# Reading the interface between a minibinder and a DUF1488 protein

The binder covers a patch of loops and strands on a DUF1488 domain-containing protein from Alphaproteobacteria. Near the target's N terminus, a loop offers a glutamate, a proline, a histidine and backbone groups available for hydrogen bonding. Alongside lie a tyrosine and another glutamate on strands, with a short alanine-bearing loop between them.

Target sequence: MIEFPNHSRSYDRTRRAVRFWGYDSAMEASFFIDEGALRRIQPDAPPDESGFLTAFDSNRDRICAAAARLYVRGSRGSYDLVAANF

Starting minibinder, 67 residues: MTLYEEIQALKRELRELMKGRISRRNREHYNRFLAIDISPSMSEADLRVYIRIFKEAVRRAKEELAQ

Predicted starting complex, target first:
Amino acid sequence: MIEFPNHSRSYDRTRRAVRFWGYDSAMEASFFIDEGALRRIQPDAPPDESGFLTAFDSNRDRICAAAARLYVRGSRGSYDLVAANF
Amino acid sequence: MTLYEEIQALKRELRELMKGRISRRNREHYNRFLAIDISPSMSEADLRVYIRIFKEAVRRAKEELAQ
């Protein structure tokens, strides 16, 4: 079961996505939610780094639930969340 | 002992185990866990998840050292 106790997140300028981390026991996975997904979740978010981070923080539980559905143990070290996942 | 204090004890134990012969990949993973900013003000639920993470890391390190 993947869990998200780490409430830290960061904006990745190269990927244009918010990065966050999940933990399946002692195995860490990275997740990236792109700007398109964040705008679908919260259309009124300002289209800048701060606005995307705020949109993430305000919708964290929904985003983590989507990440959990996408996660496959042993498959990948990182995952991309896009608008279609919402 | 508080949940936070239990986490700090597990981190200390992991650091001791890492002085032994641990693979580079596992050492990188343990160092990332040790770098997580854990606050005593975090929810009990989150602190208990961290306890499970560190307990498993310690268990794996002991198994690796026993091989």

All structures and outcomes here are computational predictions, untested by experiment. Each variant adds a mutation to the best design so far, called the reference, and is compared with it. A mutation is carried forward only where stated.

## 1. M42Y

Binder M42 sits in a loop and makes no steady contact with the target. The predicted change in binding for M42Y is a decrease. The variant cannot be placed confidently on the target, so there are no contacts to explain the loss.

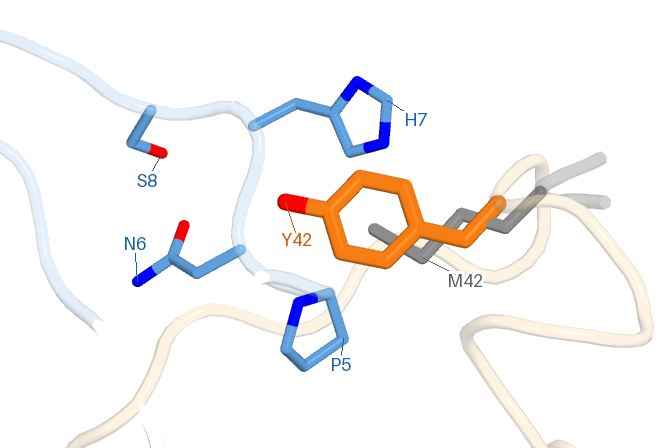
M42Y near target P5, N6, H7 and S8, with the old side chain gray, the new one orange and target residues blue. The close-ups each come from a single predicted structure, whose polar contacts are dashed; the text counts only contacts that most of the models share.

## 2. R60H

Binder R60, on helix 3, grazes target A26 and M27. Judged against the reference, the R60H variant's predicted hold is looser. No reliable bound arrangement emerges; perhaps the short, polar ring fits this edge less well than a flexible chain.

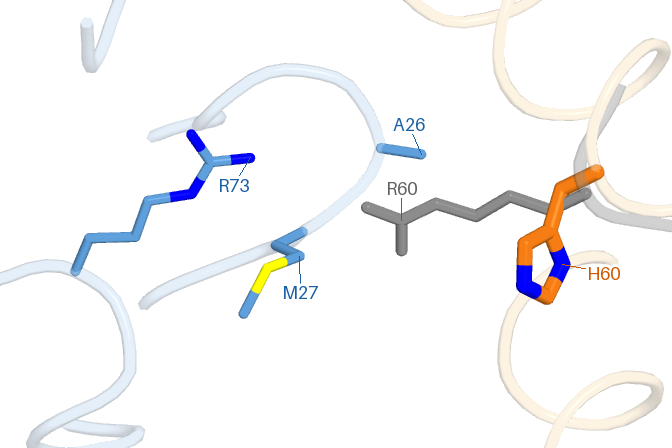
R60H near target A26, M27 and R73.

## 3. I36A

Binder I36 packs from a loop against target Y23. I36A is expected to weaken binding. The resulting complex is uncertain, but trimming isoleucine to a methyl group probably removes nonpolar cover from the tyrosine ring.

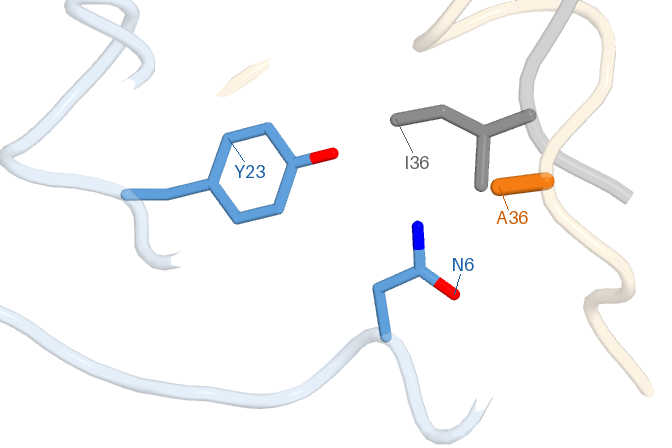
I36A near target N6 and Y23.

## 4. R60M

Methionine now replaces binder R60, which brushes target A26 and M27. Modelled binding moves upward, and this variant becomes the reference. M60 only grazes A26, while binder H29 gains a hydrogen bond to the A26 backbone. A flexible, nonpolar chain may help the binder settle against this loop. Losing the charge seems insufficient alone, since histidine is also mostly neutral.

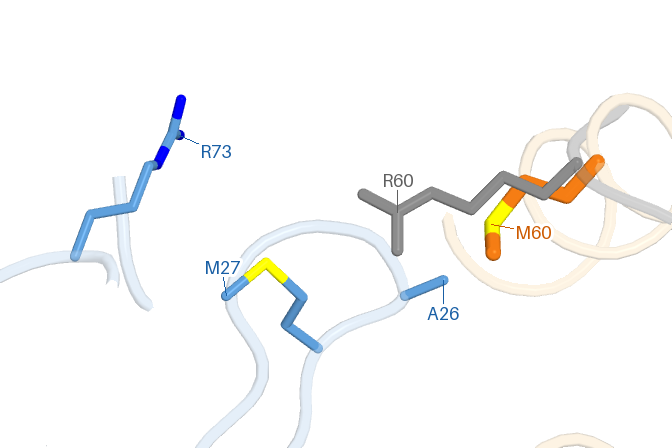
R60M near target A26, M27 and R73.

## 5. F33V

Binder F33, on helix 2, lies against target Y23 and A26. In the F33V variant, predicted recognition of the target is far poorer than in the reference. Its placement is unreliable, but valine is plausibly too small to fill the space the phenyl ring occupies.

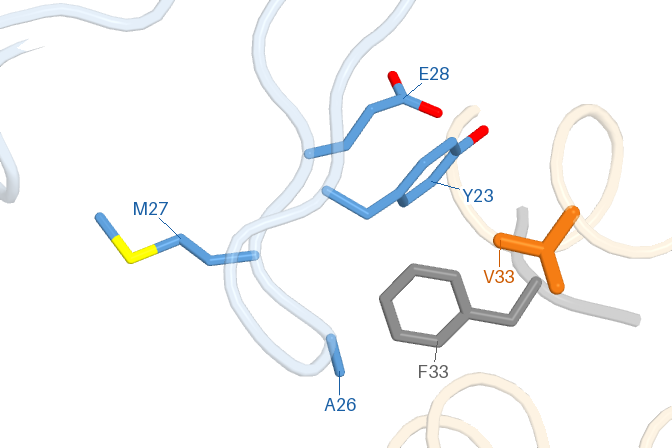
F33V near target Y23, A26, M27 and E28.

## 6. R52Y

Binder R52, on helix 3, forms a salt bridge with target E3. The computed effect of R52Y is a large decrease in binding. There is no dependable complex to inspect, although a neutral tyrosine cannot replace the charge pairing, which likely matters here.

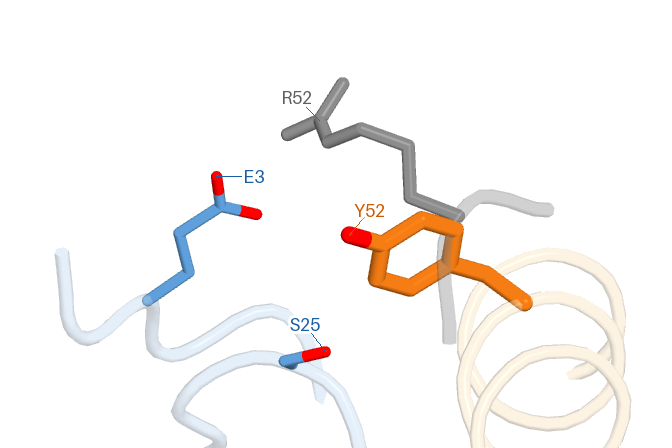
R52Y near target E3 and S25.

## 7. Y50W

Binder Y50, on helix 3, rests on target P5 and N6 and hydrogen-bonds to the N6 backbone. With Y50W the predicted hold is firmer, and the mutation joins R60M in the reference. W50 still packs against P5 and N6, hydrogen-bonds to the P5 backbone instead, and also reaches target Y23. The larger indole appears to bridge loop and strand while still supplying a hydrogen-bond donor.

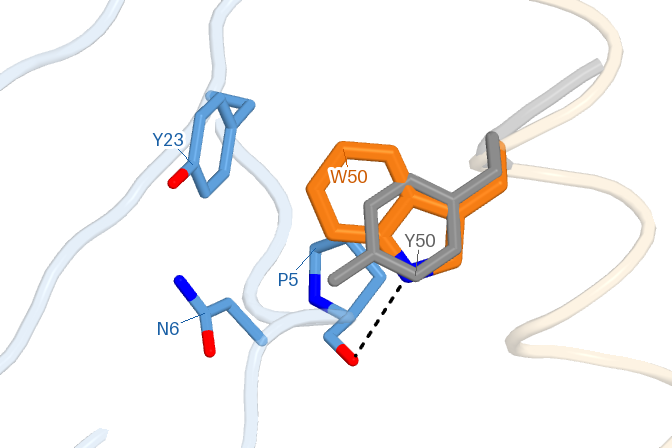
Y50W near target P5, N6 and Y23.

## 8. F33V

Binder F33, packed against target Y23 and A26, is again changed to valine, now with W50 present. The prediction is that F33V greatly weakens binding. V33 keeps Y23 but loses A26, and binder D46 no longer packs against target P5. This suggests that shrinking one side chain can disturb the fit elsewhere.

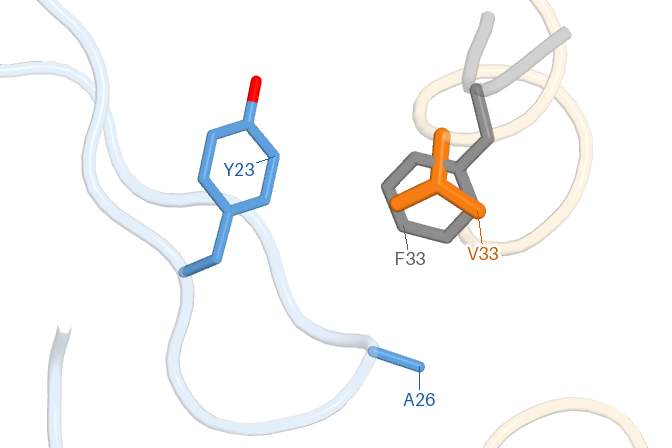
F33V near target Y23 and A26.

## 9. F33H

Histidine replaces binder F33, putting a different ring where phenylalanine meets target Y23 and A26. Relative to the reference, modelled binding moves sharply downward. H33 touches both residues and even adds a hydrogen bond to the A26 backbone. Burying a polar ring means stripping away its water, a cost the new bond may not repay.

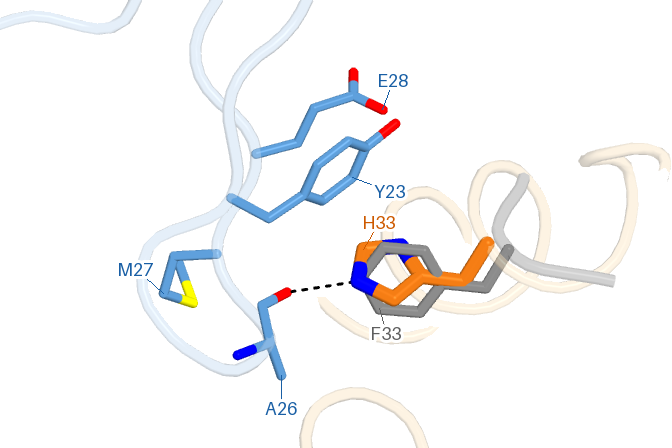
F33H near target Y23, A26, M27 and E28.

## 10. R52K

Lysine replaces binder R52, the salt-bridge partner of target E3. Predicted recognition is about equal to that of the reference, which keeps R52. K52 forms the same bridge. Read alongside R52Y, this suggests that positive charge matters more than arginine's particular shape.

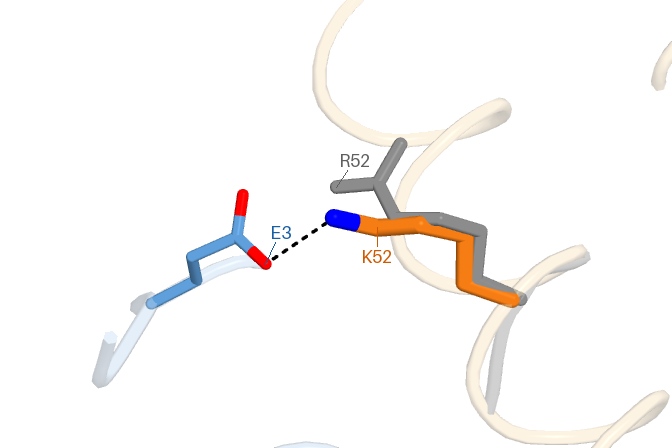
R52K near target E3.

## 11. W50I

Binder W50 contacts target P5, N6 and Y23 and hydrogen-bonds to the P5 backbone. For W50I, the predicted change in binding is a large decrease. The binder's position becomes uncertain. Isoleucine is hydrophobic, but probably cannot stand in for the indole's broad face and NH group.

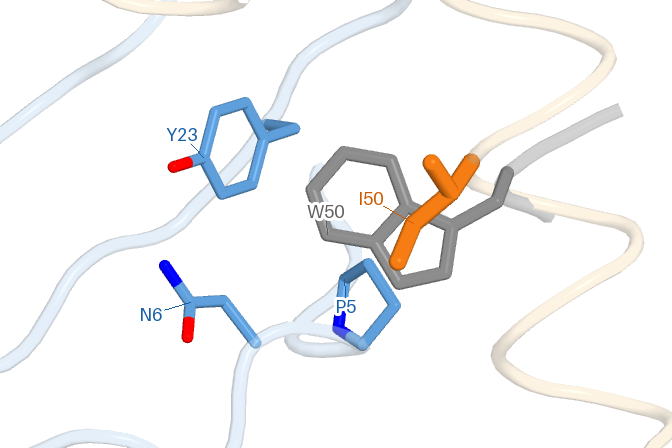
W50I near target P5, N6 and Y23.

## 12. D46F

Binder D46, on helix 3, sits against target P5 and hydrogen-bonds to target H7. Compared with the reference, the D46F variant has a looser computed hold. F46 packs against both residues but loses the hydrogen bond, and the added nonpolar contact apparently does not compensate.

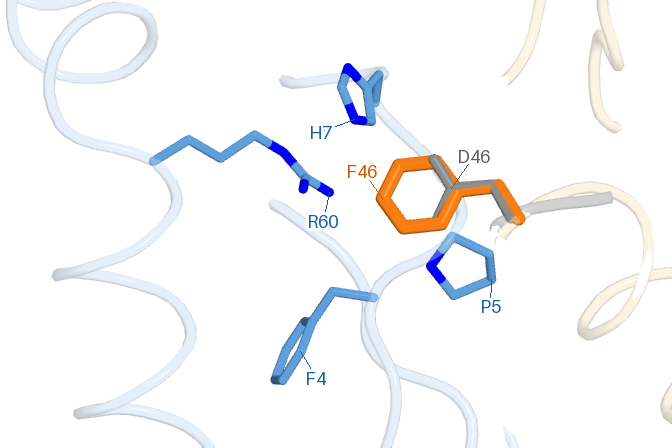
D46F near the target's F4, P5, H7 and R60.

## 13. W50V

Valine replaces binder W50, which spans target P5, N6 and Y23 and bonds to the P5 backbone. W50V is expected to weaken binding greatly. No trustworthy complex results. As with isoleucine, a short branched chain likely lacks both the reach and the donor this site uses.

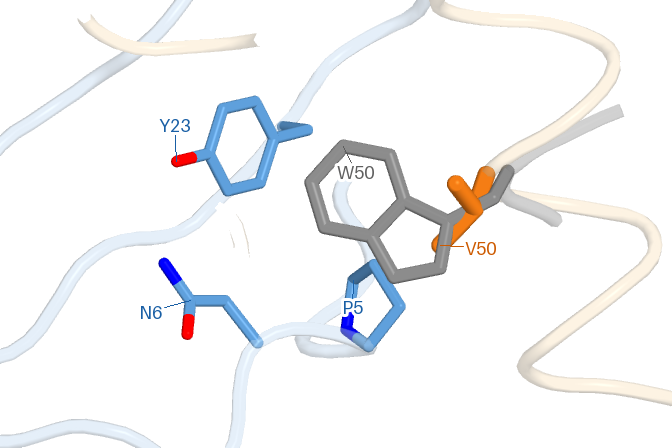
W50V near target P5, N6 and Y23.

## 14. E56Y

Binder E56, on helix 3, leans on target A26. After E56Y, modelled binding falls steeply. Y56 keeps that contact and adds target S25, so the contacts alone do not explain the drop. The ring may be too bulky beside this loop.

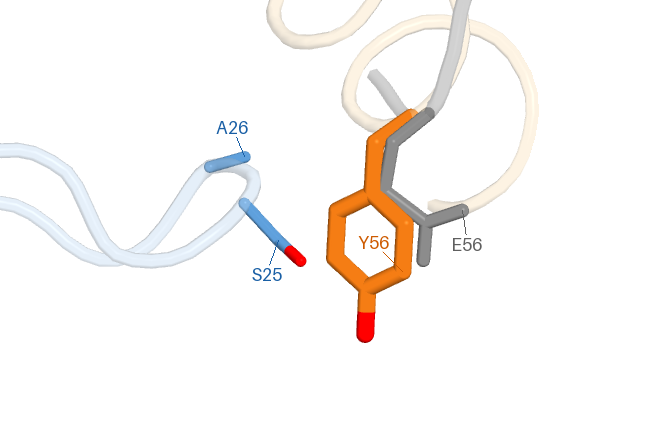
E56Y near target S25 and A26.

## 15. I53M

Binder I53, on helix 3, packs against target Y23. In the I53M variant, predicted recognition is far poorer than in the reference. Yet M53 touches target P5, Y23 and S25, and binder H29 gains packing against target A26. More contacts need not mean a better fit: compact isoleucine may sit more snugly than long, flexible methionine.

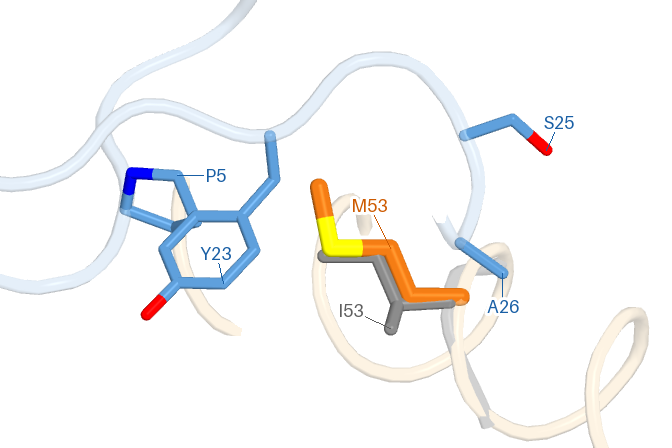
I53M near target P5, Y23, S25 and A26.

## 16. M42Y

In the current reference, binder loop residue M42 lightly brushes target P5. The predicted effect of M42Y is a large increase in binding, and this variant becomes the reference. Y42 packs against target H7 and hydrogen-bonds to its backbone.

The same mutation ranks worse in the starting design. R60M and Y50W may now seat the binder so that tyrosine can reach H7, although these variants do not separate their contributions.

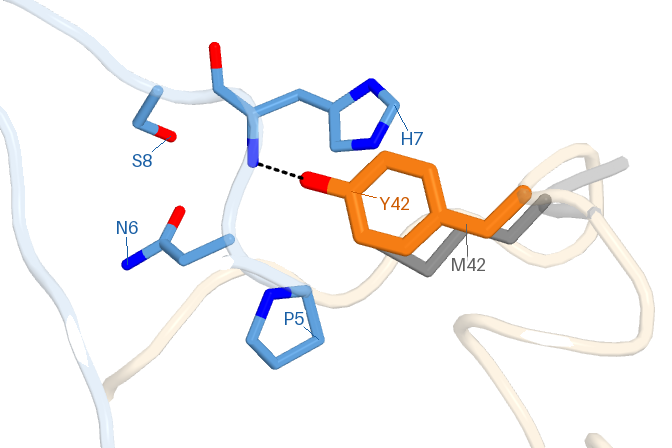
M42Y near target P5, N6, H7 and S8.

## 17. A57L

Binder A57, on helix 3, only just reaches target A26. Judged against the reference, the A57L variant's predicted hold is firmer, and the mutation is kept. L57 packs against A26, probably filling a gap that alanine leaves open.

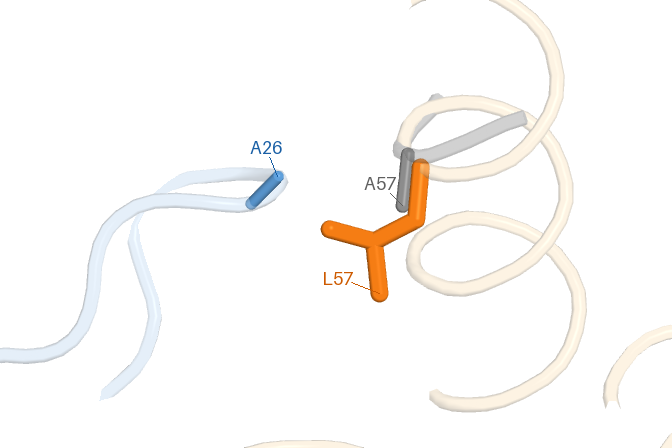
A57L near target A26.

## The best design

The best design carries M42Y, Y50W, A57L and R60M. It ranks far above the start in predicted binding, and its interface is modelled with confidence.

Final sequence: MTLYEEIQALKRELRELMKGRISRRNREHYNRFLAIDISPSYSEADLRVWIRIFKELVRMAKEELAQ

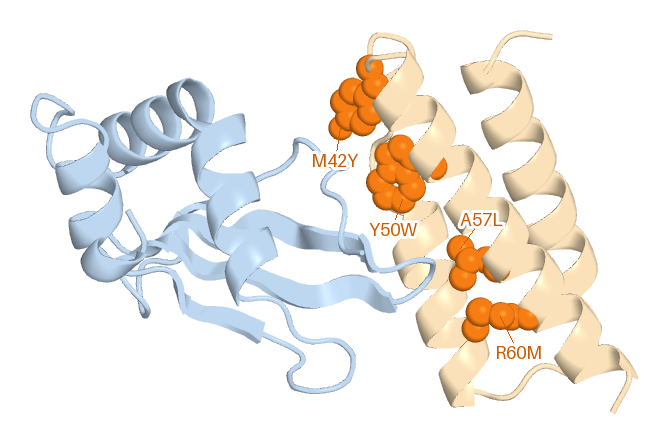
The whole final complex, with the target pale blue, the binder pale orange and side chains that differ from the start as orange spheres.

## What this target wants from a binder

Around target Y23 and A26, the predictions favor well-fitted nonpolar side chains: phenylalanine at binder position 33, isoleucine at 36 and 53, and leucine at 57. At the edge, position 60 does better with methionine than with arginine or histidine.

Along the target's N-terminal loop, they favor packing combined with hydrogen bonds, from binder W50, D46 and, with M60 and W50 present, Y42. Target E3 is best met by arginine or lysine at binder position 52. Binder H29 bonds to the target's A26 backbone, binder R32 pairs with target E28, and binder V49 rests on target E3 and P5, though no variant tests these positions.

The predictions disfavor small replacements at binder positions 33, 36 and 50, histidine at 33, methionine at 53, and the aromatic rings tried at 46, 52 and 56, even where a replacement adds contacts.